The target is a bacterial group II intron maturase-specific domain-containing protein, possibly just one domain of it: MRDWKLQLKAEKDLTDLSNMFNSKIIGWINFYGKFYKSEMYSTLRHINKALIMWARKKYKRLARHKKRAEYFLGRIAKQNPKLFKHWELGIKPTAE

The starting binder is an antibody Fv: VH: EVQLVESGGGLVKPGGSLKLSCAASGFTFSSYLMSWVRQTPEKRLEWVAMIANDGRKTYYPDSVKGRFTISRDNAKNTLYLQMSSLRSEDTAMYYCARLNSLLTFLYWGQGTLVTVSS VL: DIQMTQSPASQSASLGESVTITCLASQTAMFRSAWYQQKPGKSPQLLIYAAFLPADGVPSRFSGSGSGTKFSFKISSLQAEDFVSYYCQQHDITSSTFGGGTKLEIK

Structure prediction before any mutation:
Amino acid sequence: MRDWKLQLKAEKDLTDLSNMFNSKIIGWINFYGKFYKSEMYSTLRHINKALIMWARKKYKRLARHKKRAEYFLGRIAKQNPKLFKHWELGIKPTAE
Amino acid sequence: EVQLVESGGGLVKPGGSLKLSCAASGFTFSSYLMSWVRQTPEKRLEWVAMIANDGRKTYYPDSVKGRFTISRDNAKNTLYLQMSSLRSEDTAMYYCARLNSLLTFLYWGQGTLVTVSS
Amino acid sequence: DIQMTQSPASQSASLGESVTITCLASQTAMFRSAWYQQKPGKSPQLLIYAAFLPADGVPSRFSGSGSGTKFSFKISSLQAEDFVSYYCQQHDITSSTFGGGTKLEIK
């Protein structure tokens, strides 16, 4: 919102990650839903934590502020909930 | 406190068989996937088996498939590894390990030694 | 099966220095890497999972990064107790593969 150019760049970079990772996320949802259902949501939330840490390392404007990085990714997930399969299930970073 | 205690290791000749056990305590055993991981004399770590929490699905790498069988008894809180057609390269410390939500090994036993030699 | 190439196999360093250990996966692994510490005579202990996330109680000097096929593990401000062995792991849905290990030795 304050910097729409950063948001557009992050969406493009995240699209590359989603193309590389979504099939594995689908596999985790199916496996955990069948064999380890109590751990499914925890596993999917950890993926979001890893995305937040990736964003903090990737973008200097986010590096020092974990909550800001979470809100930044949360806004992207609100606008594009199909970017990652687990975001479609409602398991997404918190928006502001 | 989570505890995993392996037993049943020993000296065995090539082509022989051995059954390992792992006694679990301090957690709800039937709620967790379990695995066997071995460490060779060269200090290499190798995953060798995984079993679903209800015991109905098992997974193995190609190096042991058809020779090793993982099983569990949820009533006794015990994990097993039946090893057959043993080879010298199966010599290792065998660890029982509990898988976490991301299939990482957070809790390990202290291991049981299997030596395969003439 | 996925292959993991861990480097270096051994590394000498002094107290207070930083070191970086890397693992290359033969297939795309995304965030599915973990790092373990093993002290002599002990079983491995999980330090980092999901490429970036420290396990409970792990000091902040331990960090991980990477995605795709290349994963890095860094120890900043080396302490005496850090001169032990380290292993990377790629955790997959139905399988797991470890790197060959790195022994860290005090210079």

The site is mostly helical. It combines aromatic target residues (F21, W28, F31, Y32, W54) with aliphatic ones (I25, I47, A50), charged ones (K24, E39, K57) and a loop residue, Y36. Binder residues are marked HC for heavy chain or LC for light chain, and unmarked residues belong to the target. Numbering is sequential along each chain and follows no antibody scheme.

Every structure and binding effect described here is computed, not measured. Each candidate is made from, and compared with, the best design so far, called the incumbent.

Q: LC T28 rests against M20. What does T to F at position 28 do?

A: The candidate comes out about level in the prediction, so the incumbent stays. The ring reaches F21 as well as M20, but the added contact brings no clear benefit.

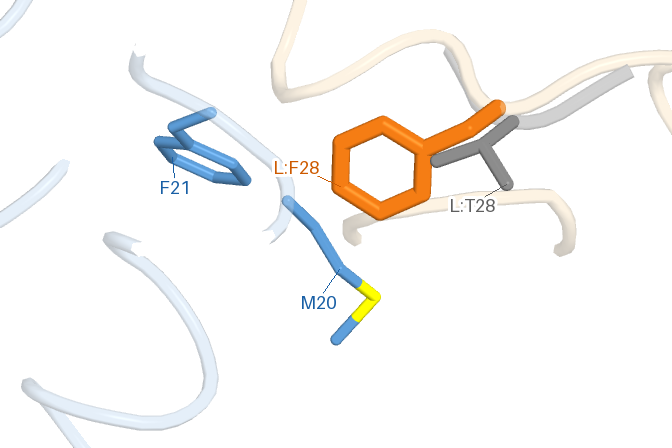
LC T to F at position 28 beside M20 and F21, with the old side chain gray, the new one orange and target residues blue. The close-ups each come from a single predicted structure, whose polar contacts are dashed; the description keeps to bonds found in a majority of the models.

Q: The backbone of HC L99 hydrogen-bonds to Y36. How does L to V at position 99 fare?

A: It comes out far behind in the prediction, with no reliable placement on the target. Valine branches close to the backbone and may distort the loop.

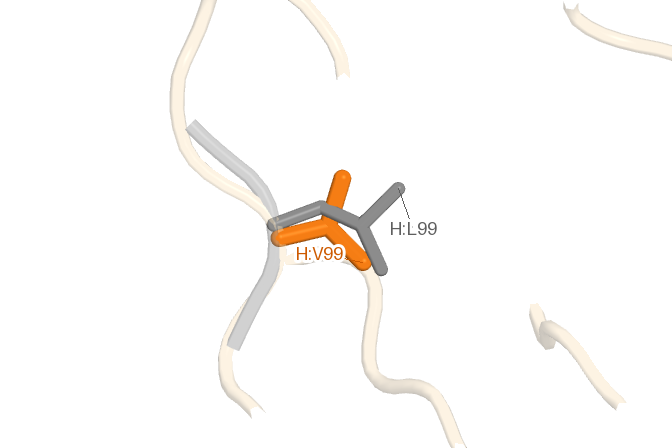
HC L to V at position 99, laid onto the earlier pose, with no target residue near enough to draw.

Q: HC L102 touches W28 and T43, while LC M30 touches L17 and F21. What follows from HC L to M at position 102 with LC M to F at position 30?

A: The prediction puts the pair far behind. No dependable complex emerges, so contacts cannot explain why.

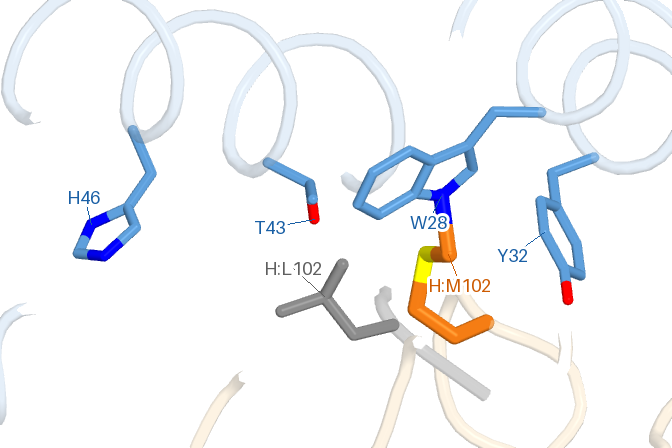
HC L to M at position 102, with W28, Y32, T43 and H46.

Q: LC R32 lies against F21, W28 and the like-charged K24, and LC I93 meets G27, W28 and F31. What about R to Y at position 32 with I to P at position 93?

A: This candidate comes out ahead in the prediction and becomes the incumbent. LC Y32 keeps the arginine's partners and adds I47, while LC P93 covers W28 and F31 without touching G27. LC Q27 also gains a hydrogen bond to K24. Tyrosine plausibly relieves charge repulsion and proline may steady its loop, but their contributions cannot be separated.

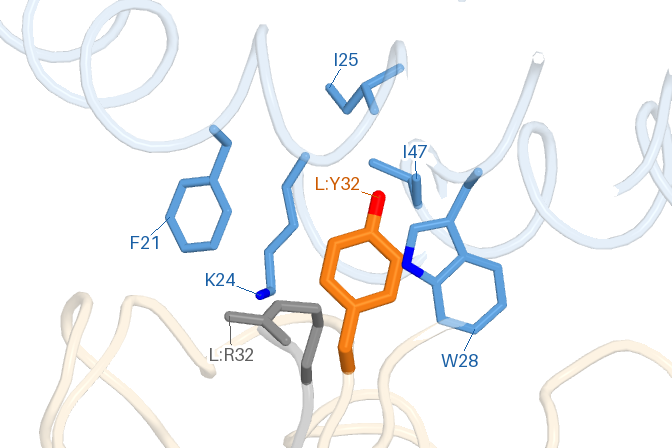
LC R to Y at position 32, with F21, K24, W28 and I47.

Q: HC A52 contacts F35, and LC F31 contacts F21, A50 and L51. How does HC A to I at position 52 with LC F to I at position 31 compare?

A: It comes out behind in the prediction. HC I52 still meets F35, whereas LC I31 touches F21 and I47 but loses A50 and L51. The missing reach of the ring may matter, though either substitution could be responsible.

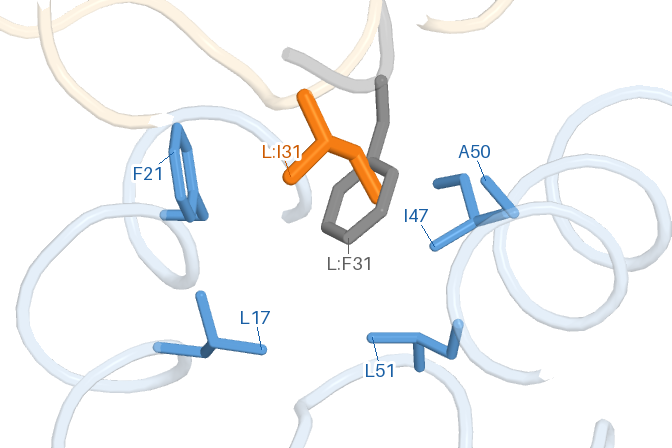
LC F to I at position 31, with F21, I47, A50 and L51.

Q: LC T28 touches M20 and F21, and LC F52 spans A50, M53, W54 and K57. What comes of T to N at position 28 with F to L at position 52?

A: The prediction has them roughly even with the incumbent, and neither is kept. LC N28 hydrogen-bonds to the backbone of M20 and, through its own backbone, to K24. LC L52 gives up K57, and LC Q27 loses its bond to K24, so gains and losses may cancel.

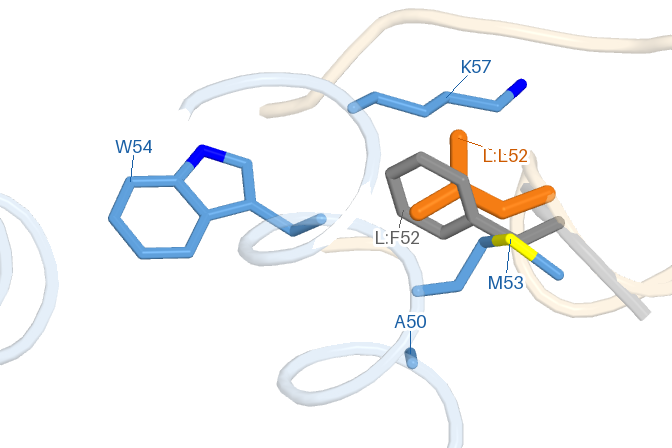
LC F to L at position 52, with A50, M53, W54 and K57.

Q: HC A52 sits against F35. What happens with A to Y at position 52?

A: Tyrosine comes out far behind in the prediction, and the binder finds no convincing pose. There may be too little room for a ring here.

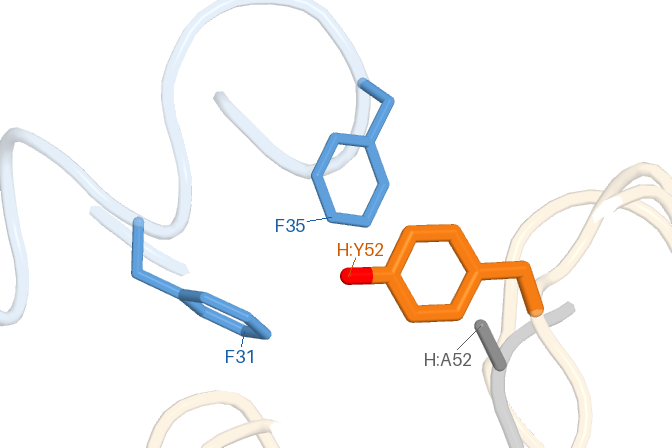
HC A to Y at position 52, with F31 and F35.

Q: LC Y32 contacts F21, K24, W28 and I47, while LC P54 has no lasting target partner. What do Y to R at position 32 and P to L at position 54 do?

A: Together they fall far behind in the prediction, leaving no trustworthy structure. Restoring a positive charge near K24 is a likely cause, although losing the proline could also unsettle its loop.

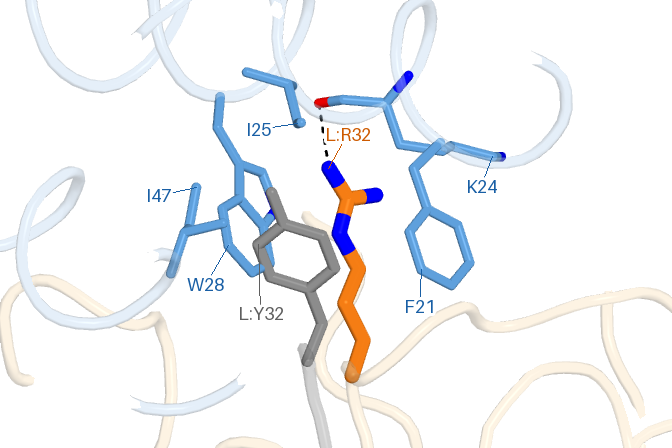
LC Y to R at position 32, with F21, K24, W28 and I47.

Q: LC F31 meets F21, A50 and L51, and LC P93 meets W28 and F31. How about F to V at position 31 with P to V at position 93?

A: The candidate comes out far behind in the prediction. Its placement is uncertain, so lost aromatic packing and a looser loop are only possible explanations.

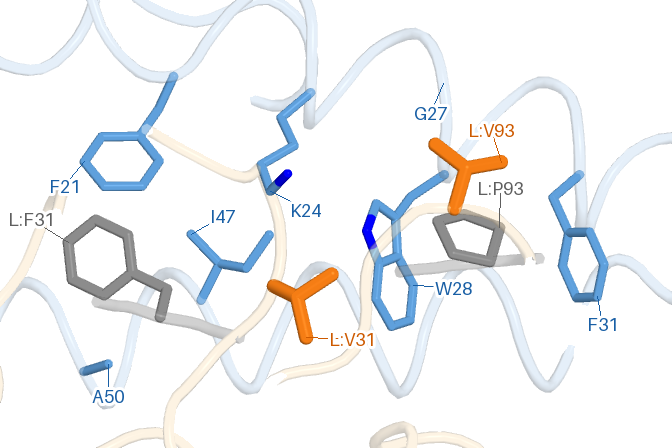
LC F to V at position 31 and P to V at position 93, laid onto the earlier pose near F21, W28, F31 and A50.

Q: In the present incumbent, HC M102 is not yet in place: HC L102 touches T43 and H46, and LC M30 touches F21 and W54. What do HC L to M at position 102 and LC M to F at position 30 do here?

A: They come out far ahead in the prediction, and both are carried forward. HC M102 reaches W28 as well as T43 and H46, and LC F30 lies across L17, F21, K24 and I25. Elsewhere, HC N53 hydrogen-bonds to E39 and HC D54 to Y36. The same pair falls far behind in the starting design, so its value apparently depends on LC Y32, LC P93 or both.

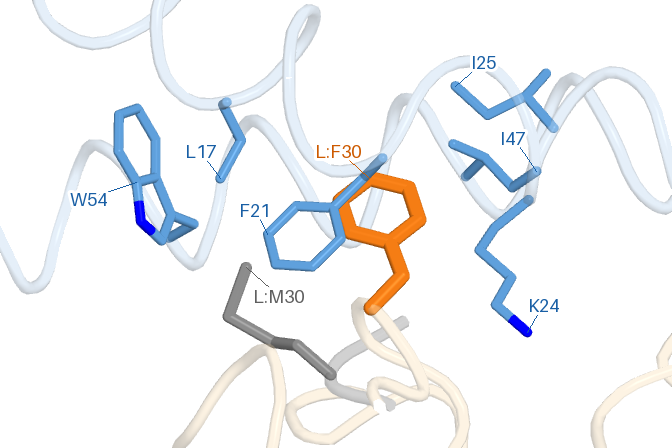
LC M to F at position 30, with L17, F21, K24 and I25.

Q: HC M102 contacts W28, T43 and H46, and LC P93 contacts W28 and F31. What results from HC M to L at position 102 with LC P to L at position 93?

A: In the prediction, this lands far behind. HC L102 lets go of H46, LC L93 extends to G27, and the bond from HC N53 to E39 disappears. That distant loss suggests a shift in how the binder sits.

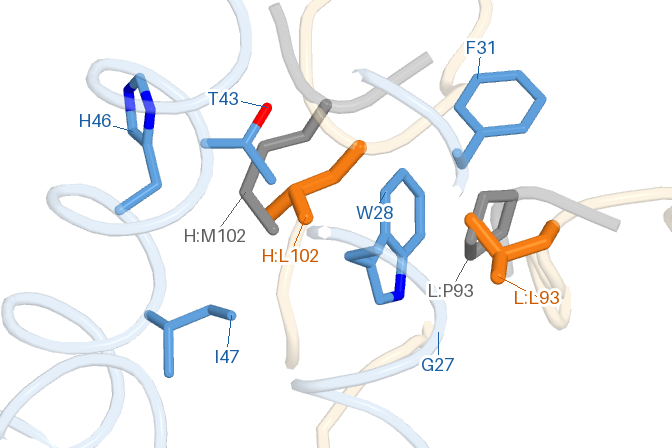
HC M to L at position 102 and LC P to L at position 93, with G27, W28, F31, T43 and H46.

Q: HC T104 makes no consistent target contact, and LC P93 rests on W28 and F31. How does HC T to S at position 104 with LC P to L at position 93 fare?

A: It comes out far behind in the prediction. HC S104 remains uninvolved, LC L93 trades F31 for G27, and HC N53 again loses its bond to E39. Suspicion falls on the leucine shared with the previous candidate.

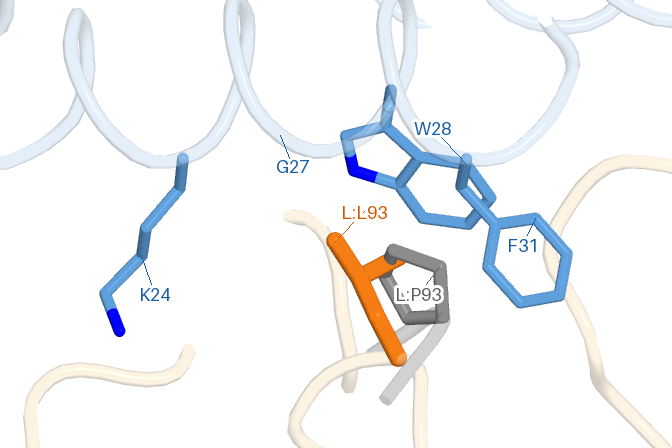
LC P to L at position 93, with K24, G27, W28 and F31.

Q: LC F30 covers L17, F21, K24 and I25. What is the effect of F to L at position 30?

A: Leucine comes out behind in the prediction. It retains only F21, and the bonds from HC N53 to E39 and HC D54 to Y36 vanish. In this background, a broad ring seems to fill the patch better.

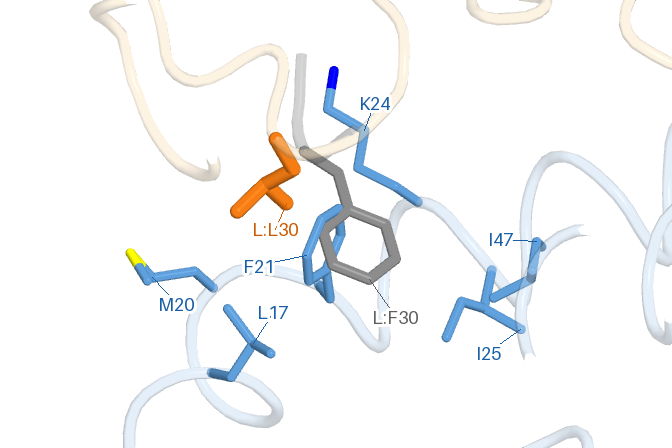
LC F to L at position 30, with L17, F21, K24 and I25.

Q: HC D54 leans on and hydrogen-bonds to Y36, while LC F52 spans A50, M53, W54 and K57. What about HC D to Y at position 54 with LC F to I at position 52?

A: The prediction places this candidate far behind. HC Y54 has no stable partner, and LC I52 keeps only M53 and W54. Since leucine at LC position 52 appears tolerable, the lost bond to Y36 may matter more, but isoleucine's different shape could contribute.

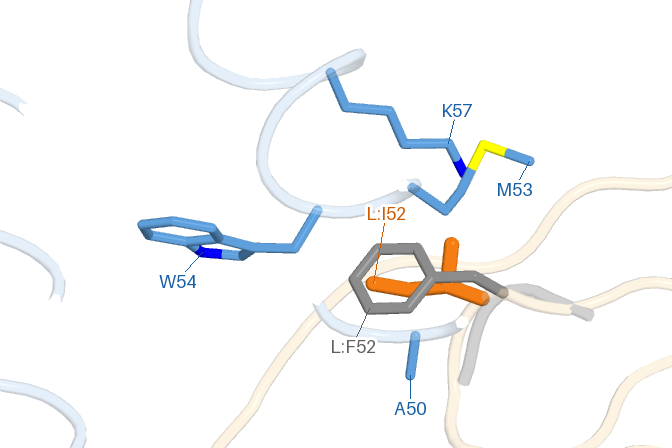
LC F to I at position 52, with A50, M53, W54 and K57.

Q: HC K57 grazes Y36, and HC M102 touches W28, T43 and H46. What follows from K to L at position 57 with M to L at position 102?

A: The pair comes out far behind in the prediction. HC L57 meets F35 and HC L102 keeps the methionine's partners, but LC Y32 loses its packing and hydrogen bond with K24. Contacts at the substituted positions do not explain so large a drop.

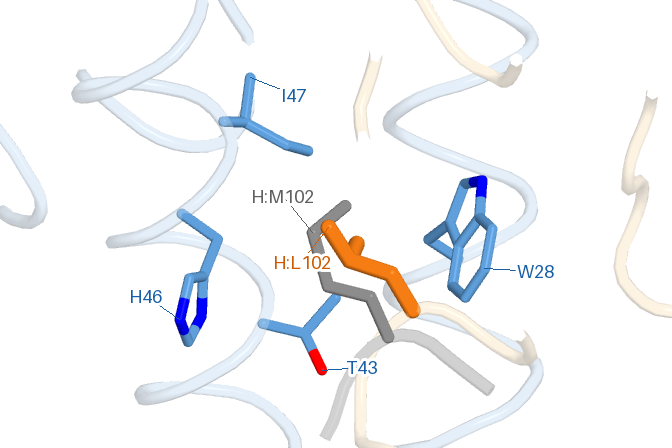
HC M to L at position 102, with W28, T43, H46 and I47.

Q: HC L33 lightly brushes F31 and E39. What does L to F at position 33 do?

A: Phenylalanine comes out ahead in the prediction, making this the incumbent. The ring settles against F31, Y32, Y36 and E39, and HC N53 gains contact with Y36. It probably fills space beside these aromatics that leucine leaves open.

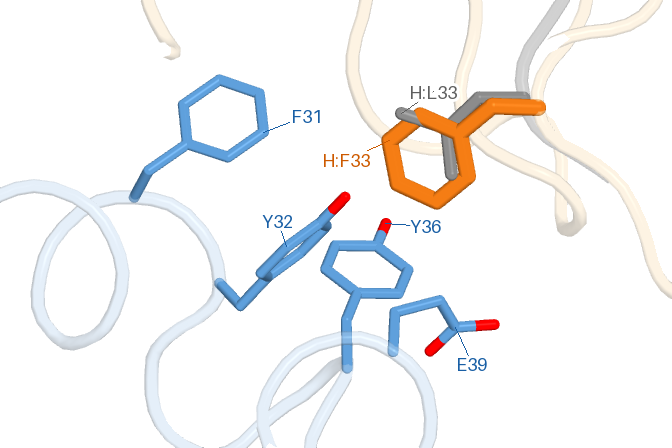
HC L to F at position 33, with F31, Y32, Y36 and E39.

Q: LC F30 touches F21, K24 and I25, and LC P93 touches W28 and F31. How do F to Y at position 30 and P to W at position 93 compare?

A: They come out far behind in the prediction. LC Y30 meets L17 and F21 and hydrogen-bonds to W54, while LC W93 adds K24 and G27. However, HC S101 loses its contact with E39 and its bond to T43, so the added bulk may displace the heavy chain.

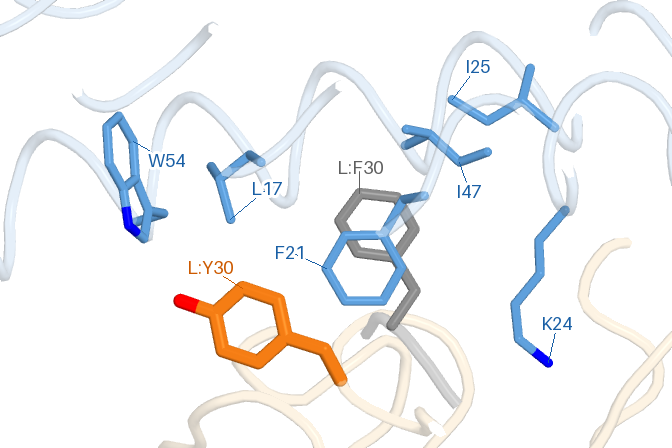
LC F to Y at position 30, with L17, F21, K24, I25 and W54.

Q: LC P93 lies on W28 and F31. What happens with P to L at position 93 alone?

A: This substitution is enough to put the candidate far behind in the prediction. LC L93 leaves W28 and touches G27, F31 and Y32, its backbone hydrogen-bonding to Y32. HC F33 loses its packing with E39, and HC N53 its bond. Proline's compact, rigid ring probably supports a pose that suits both chains.

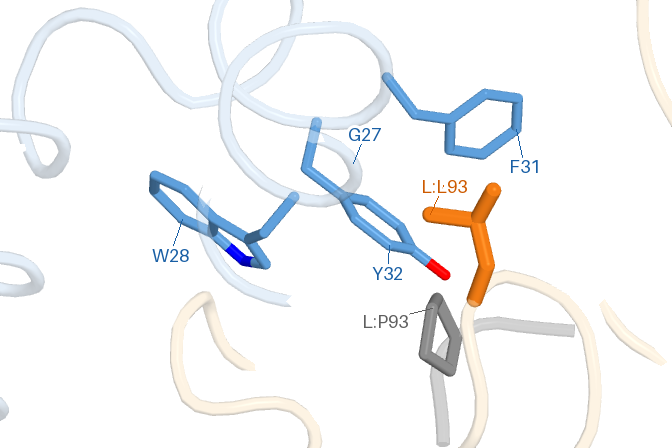
LC P to L at position 93, with the old binder laid onto the new pose near G27, W28, F31 and Y32.

The best design overall comes out far ahead of the start in the prediction. It carries HC F33 and HC M102, together with LC F30, LC Y32 and LC P93.

Its sequence is: VH: EVQLVESGGGLVKPGGSLKLSCAASGFTFSSYFMSWVRQTPEKRLEWVAMIANDGRKTYYPDSVKGRFTISRDNAKNTLYLQMSSLRSEDTAMYYCARLNSMLTFLYWGQGTLVTVSS VL: DIQMTQSPASQSASLGESVTITCLASQTAFFYSAWYQQKPGKSPQLLIYAAFLPADGVPSRFSGSGSGTKFSFKISSLQAEDFVSYYCQQHDPTSSTFGGGTKLEIK

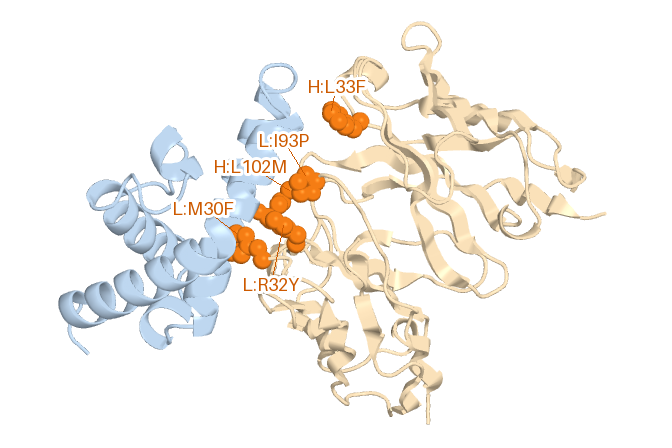
The whole final complex, with the target pale blue, the binder pale orange and side chains that differ from the start as orange spheres.

The predictions favor a binder that covers this target's hydrophobic helices with well-fitted rings. Single substitutions support phenylalanine over leucine at HC position 33, against F31, Y32 and Y36, and at LC position 30, against F21, K24 and I25. They also support proline at LC position 93, against W28 and F31. Paired substitutions point less firmly to tyrosine at LC position 32, beside K24 and W28, and methionine at HC position 102, beside T43 and H46.

Around this core, the modelled interface keeps LC F31 and LC F52 on the patch containing A50 and W54. Polar links join HC N53 to E39, HC D54 to Y36, HC S101 to S42 and T43, and LC D92 to K24.

The predictions disfavor replacing LC P93, valine at HC position 99 and tyrosine at HC position 52. More tentatively, they disfavor a positive charge facing K24 and smaller branched residues at LC position 31. They reward side chains that fit together, so a pair that falls behind in one background can come out ahead once its neighbours change.